# Side-chain recognition between a minibinder and the exodeoxyribonuclease 7 small subunit

The target was the small subunit of bacterial exodeoxyribonuclease 7: MSKRTFESAMKRLEEIVSALEQGNLTLEQSLKMYEEGVELTKFCSSKLEEAESKIKLLSKNRDAFEVKSTDL

The starting design was a 75-residue minibinder: PSEPEEIEMLKAANRLFIVTVARLRLFLTSNPDIRRSTIETKDRLLREVDKVRTLEQLMAFIRHLRGSIAAIINA

The site ran along the target's helices, where nonpolar and aromatic residues such as Met10, Val17, Tyr34, Leu48 and Ile55 lay among the acidic Glu7, Glu14, Glu21, Glu49 and Glu52. The binder met this surface with its first and third helices.

All structures and effects on binding described here were computed by a prediction model, not measured in a laboratory. Each variant was made from, and compared with, the best design so far, called the template.

## 1. Phe17 to Ile

Changing binder Phe17 to Ile was strongly disfavored by the calculation. From the first helix, the ring had touched target Met10, Thr41, Cys44, Ser45 and Leu48. The variant could not be placed reliably, but a shorter, branched side chain probably could not span those residues.

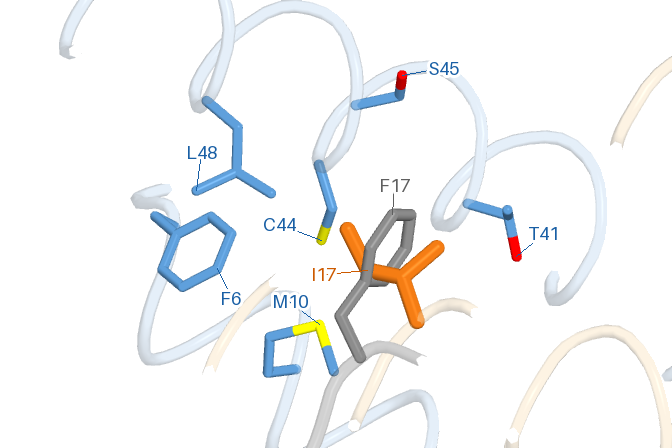
Binder Phe17 to Ile, with the old side chain in gray, the new one in orange and target residues, including Met10, Thr41 and Leu48, in blue. These views use one predicted model apiece and draw its polar contacts as dashes; the text follows the consensus of the predictions, so the two can differ.

## 2. Asn14 to Asp and Leu24 to Trp

With binder Asn14 changed to Asp and Leu24 to Trp, computed binding went down sharply. Asn14 had rested on target Leu48, and Leu24 on Val17, Tyr34 and Gly37. No dependable arrangement emerged. A charge beside leucine, an oversized ring or both may have been responsible.

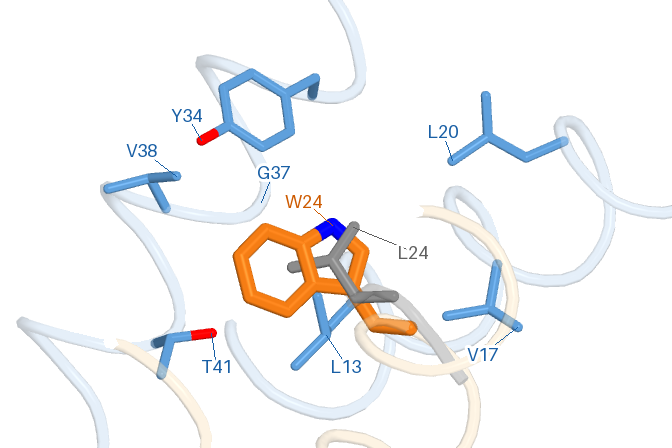
Binder Leu24 to Trp, near target Val17, Tyr34 and Gly37.

## 3. Leu55 to His

The calculation disfavored binder Leu55 to His. This third-helix leucine had lain against target Ile55, a hydrocarbon partner that presumably suited polar histidine less well. The variant's own contacts remained uncertain.

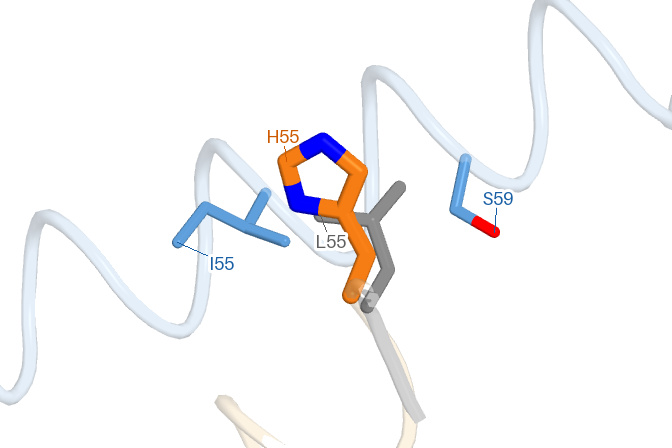
Binder Leu55 to His, overlaid on the earlier design's pose beside target Ile55 and Ser59.

## 4. Leu16 to Arg

Binder Leu16 to Arg sent computed binding sharply up. Leucine had touched target Met10 and Glu14. Arginine kept both contacts and added salt bridges to Glu7 and Glu14. Its long stem apparently did leucine's work while its positive tip complemented the acidic pair. This variant became the template.

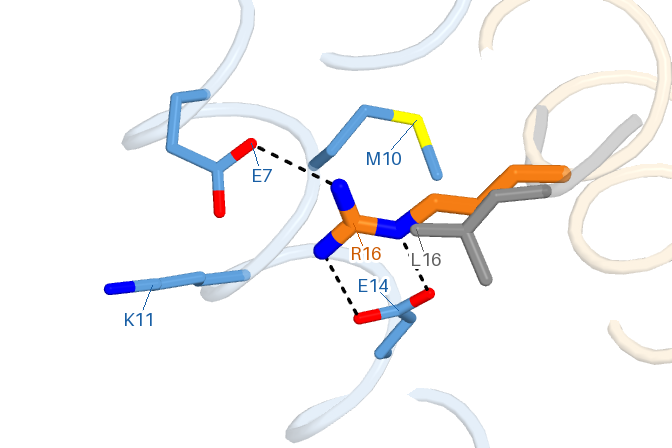
Binder Leu16 to Arg, with target Glu7, Met10, Lys11 and Glu14.

## 5. Phe17 to Tyr and Thr20 to Ser

Pairing binder Phe17 to Tyr with Thr20 to Ser was heavily disfavored by the calculation. Tyrosine kept the ring's partners and added a hydrogen bond to the backbone of target Thr41. One turn along, serine retained target Leu13 but lost Met10 and Glu14. Threonine's missing methyl group was a plausible cause, although the edits were not separated.

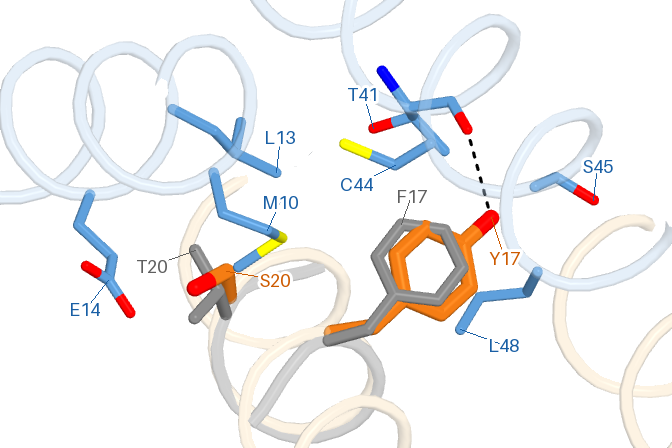
Binder Phe17 to Tyr and Thr20 to Ser, near target Met10, Leu13, Glu14 and Thr41.

## 6. Ser2 to Ala and Ala13 to Ile

After binder Ser2 to Ala and Ala13 to Ile, computed binding stayed about level, and neither edit was kept. Loop position 2 had no lasting target contact in either form. Isoleucine met target Phe6 as alanine had, so its bulk recruited no new partner.

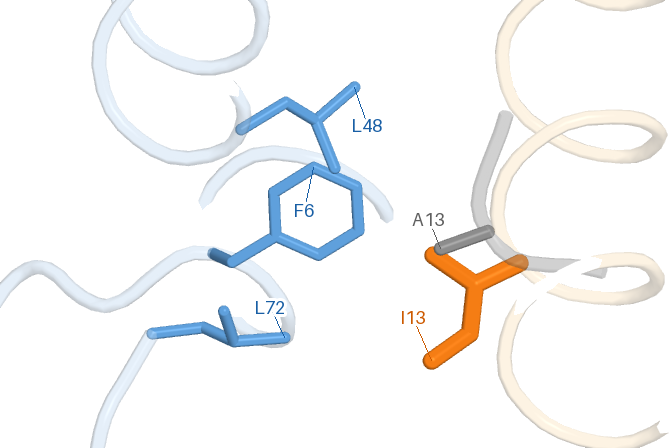
Binder Ala13 to Ile, beside target Phe6, Leu48 and Leu72.

## 7. Leu10 to Tyr

Binder Leu10 to Tyr was favored by the calculation and carried forward. This first-helix position kept target Ile55 and exchanged the terminal Leu72 for Ala51. The broad ring may have covered the helical surface at Ala51 and Ile55 more fully.

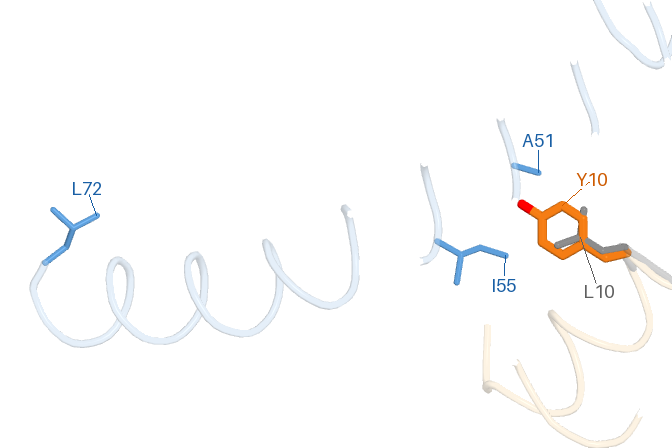
Binder Leu10 to Tyr, with target Ala51, Ile55 and Leu72.

## 8. Leu28 to Met and Arg63 to His

When binder Leu28 became Met and Arg63 became His, computed binding went up, and both edits entered the template. Methionine preserved the contact with target Tyr34, whereas histidine gave up a salt bridge and only grazed Glu52. Elsewhere, binder Arg66 gained hydrogen bonds to target Ser45, and binder Ile73 reached Thr41. These third-helix adjustments may have outweighed the lost bridge, but neither edit could be credited alone.

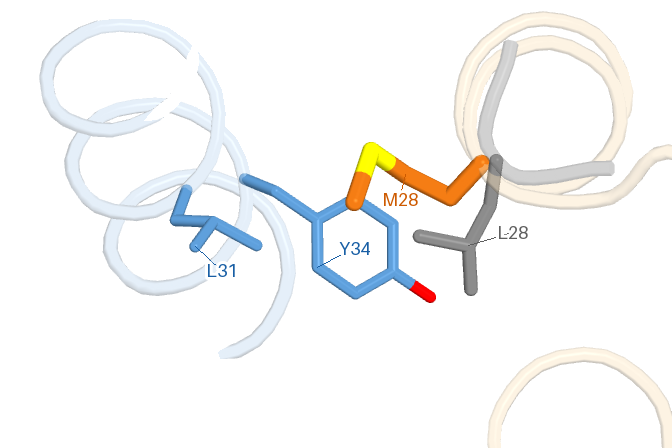
Binder Leu28 to Met, beside target Leu31 and Tyr34.

## 9. Met9 to Glu and Phe27 to Ala

Binder Met9 to Glu with Phe27 to Ala made little difference to computed binding, and the template stood. Position 9 had no stable partner before or after. Alanine lost target Glu21 but kept Leu20, which binder Met28 now also touched, perhaps in compensation.

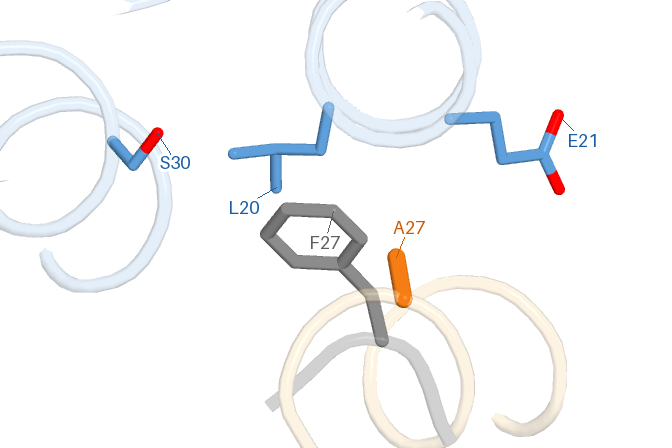
Binder Phe27 to Ala, near target Leu20, Glu21 and Ser30.

## 10. Val21 to Leu

Lengthening binder Val21 to Leu drove computed binding far down. Both residues touched target Thr41, but binder Arg66 lost its hydrogen bonds to Ser45 and binder Ile73 left Val38. The larger side chain may have wedged the helices apart at a tight spot.

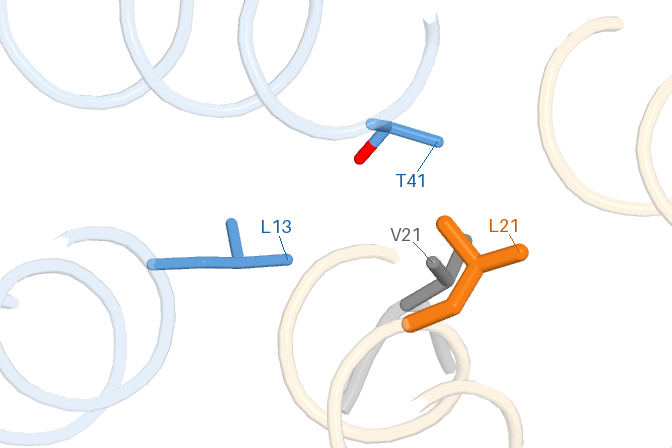
Binder Val21 to Leu, with target Leu13 and Thr41.

## 11. Glu6 to Asp

Shortening binder Glu6 to Asp was disfavored by the calculation. Neither residue engaged the target consistently, so local contacts did not explain the result, though the distant bonds from binder Arg66 to target Ser45 disappeared. Aspartate's lower tendency to form helices may have mattered.

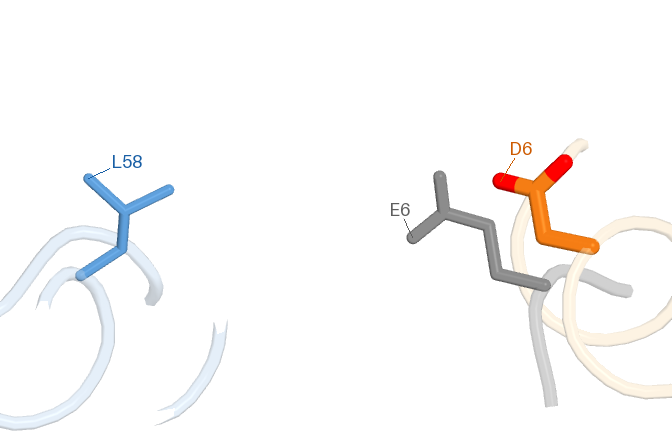
Binder Glu6 to Asp, shown with target Leu58.

## 12. Arg16 to Val

On changing binder Arg16 to Val, computed binding went down. Valine retained only target Met10, forfeiting the salt bridges to Glu7 and Glu14. Together with the earlier leucine, this suggested that nonpolar contact alone underused the position.

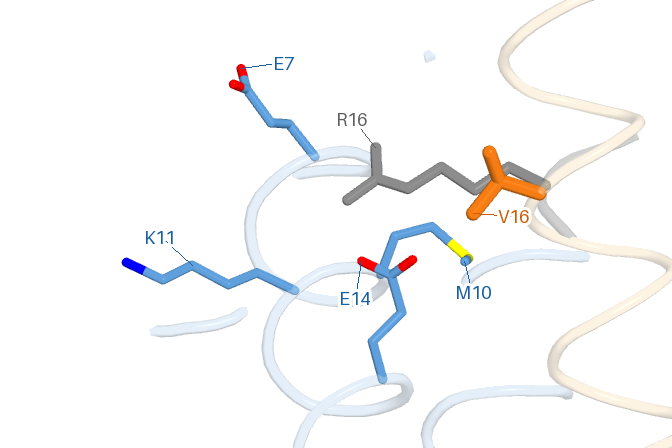
Binder Arg16 to Val, near target Glu7, Met10 and Glu14.

## 13. Leu24 to Glu

Binder Leu24 to Glu was strongly disfavored by the calculation. Glutamate still met target Val17, Tyr34 and Gly37, and added hydrogen bonds to Thr41 and the Val38 backbone. These probably could not repay the cost of stripping water from a charge in a largely nonpolar hollow.

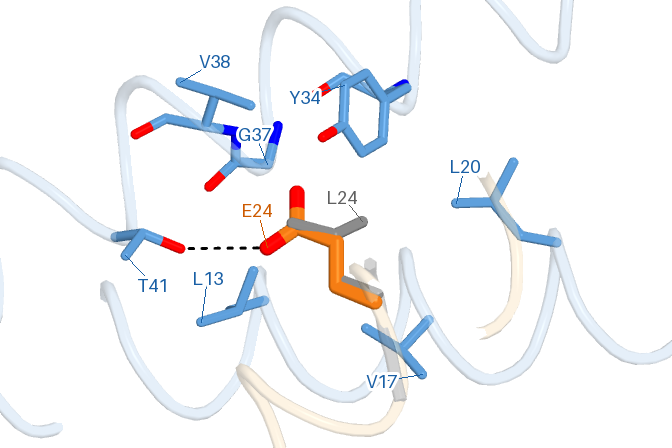
Binder Leu24 to Glu, among target Val17, Tyr34, Gly37, Val38 and Thr41.

## 14. Arg16 to Tyr and Thr20 to Ile

Binder Arg16 to Tyr and Thr20 to Ile together brought computed binding steeply down. Tyrosine touched target Met10 and hydrogen-bonded to Glu14, but could form neither salt bridge. Isoleucine kept threonine's partners while lacking its hydroxyl. The lost charge likely contributed, though each edit's share was unresolved.

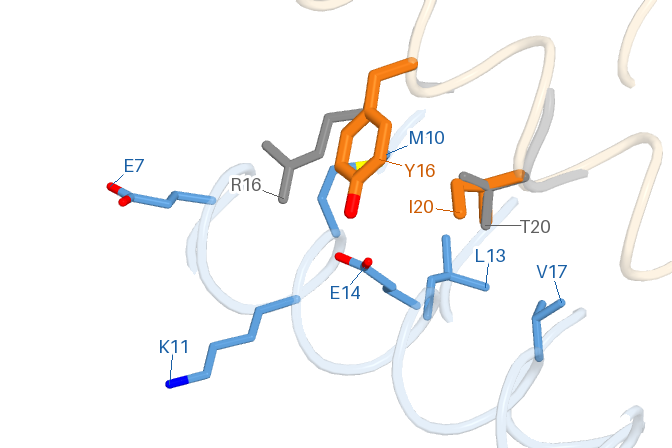
Binder Arg16 to Tyr and Thr20 to Ile, near target Glu7, Met10, Leu13 and Glu14.

## 15. Asn14 to Lys and Leu24 to Val

The variant combining binder Asn14 to Lys and Leu24 to Val was heavily disfavored by the calculation, and gave no trustworthy complex. In the template, Asn14 only brushed target Leu48, while Leu24 sat against Val17, Tyr34 and Gly37. Valine may have been too short for that hollow, but an effect of lysine could not be excluded.

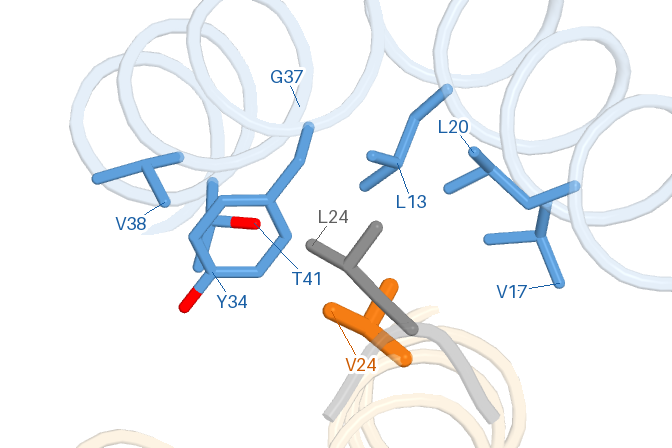
Binder Leu24 to Val, with target Val17, Tyr34 and Gly37.

## 16. Phe17 to Tyr and Met59 to Ala

With binder Phe17 to Tyr and Met59 to Ala, computed binding went up, giving a new template. Tyrosine again hydrogen-bonded to the backbone of target Thr41, this time losing Ser45. Alanine kept methionine's partners, target Ile55 and Lys56, and binder Leu55 gained target Leu58. Either the new bond or closer seating of the third helix could have helped. The result also pointed to Ser20 as the likelier liability in variant 5.

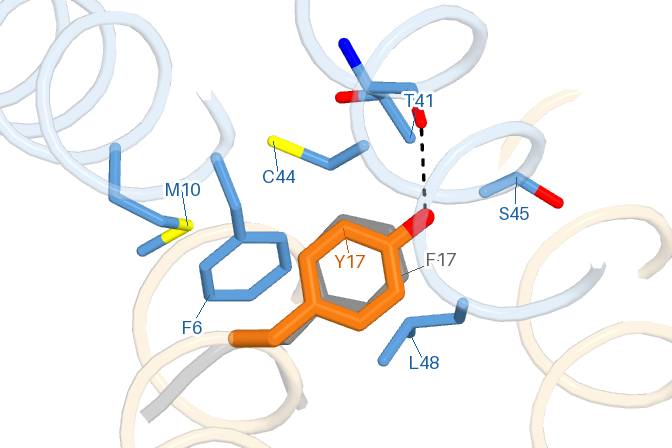
Binder Phe17 to Tyr, among target Met10, Thr41, Cys44 and Leu48.

## 17. Arg25 to Lys

Binder Arg25 to Lys left computed binding essentially unchanged and was not adopted. Both side chains only skimmed target Tyr34, consistent with a peripheral position tolerating a like-charged replacement.

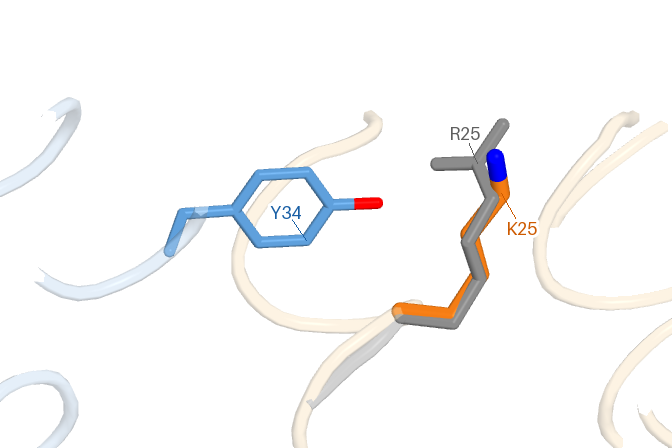
Binder Arg25 to Lys, beside target Tyr34.

## 18. Phe27 to Ala

Made alone, binder Phe27 to Ala was neither favored nor disfavored by the calculation, so Phe27 stayed. Alanine again kept target Leu20 and lost Glu21, while binder Met28 picked up Leu20 and Ser30. The ring seemed dispensable when its neighbor could cover nearby surface.

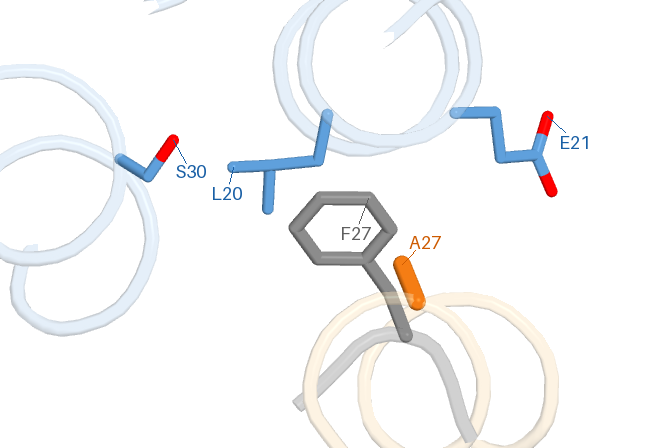
Binder Phe27 to Ala, with target Leu20, Glu21 and Ser30.

## 19. Tyr17 to Phe and Ile73 to Leu

Following binder Tyr17 to Phe and Ile73 to Leu, computed binding held roughly steady, and the template was retained. Phenylalanine lost the hydrogen bond to target Thr41 and regained Ser45, while leucine kept Thr41 but lost Val38. This hinted that Ala59 mattered more than the hydroxyl in variant 16, although neither was tested alone.

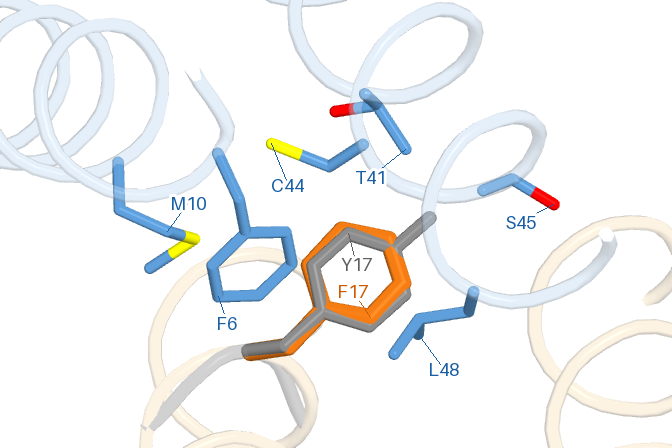
Binder Tyr17 to Phe, near target Met10, Thr41, Ser45 and Leu48.

## The resulting design

Variant 16 was the best overall, with predicted binding far above that of the start. It carried Leu10 to Tyr, Leu16 to Arg, Phe17 to Tyr, Leu28 to Met, Met59 to Ala and Arg63 to His.

Its sequence was: PSEPEEIEMYKAANRRYIVTVARLRLFMTSNPDIRRSTIETKDRLLREVDKVRTLEQLAAFIHHLRGSIAAIINA

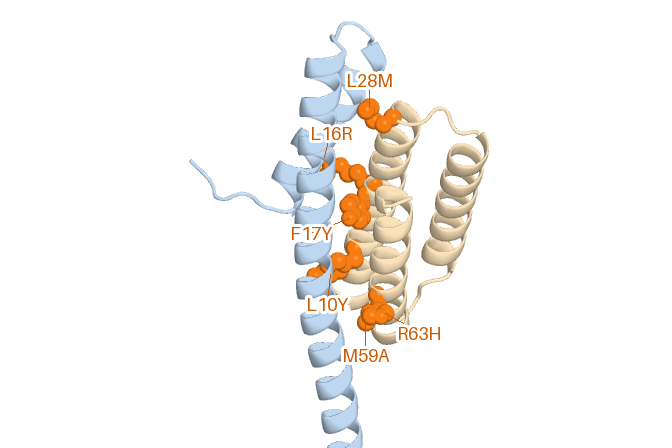
The whole final complex, with the target in pale blue, the binder in pale orange and side chains that differ from the start as orange spheres.

## What this target asks of a binder

The predictions favored a closely fitted core on the binder's first helix: Phe or Tyr at 17 between target Met10 and Leu48, compact Val21 against Thr41, and Leu24 over Gly37. Paired edits also suggested keeping Thr20. Beside this core, the largest computed gain came from binder Arg16 bridging target Glu7 and Glu14, and a further one from Tyr10 against Ala51 and Ile55.

On the third helix, the calculation preferred nonpolar Leu55 to histidine opposite target Ile55. Binder Ala59 and His63, like Met28, were favored only within pairs of edits, and the best design had Arg66 bonded to target Ser45 and Glu49. Binder positions 2, 9, 13, 25 and 27 tolerated the replacements tried.

The predictions argued against removing the ring at binder position 17 or the positive charge at 16, enlarging 21, burying a charge at 24, and placing aspartate at 6. Resizing residue 24 in either direction also looked unfavorable, though it was tried only alongside edits at 14.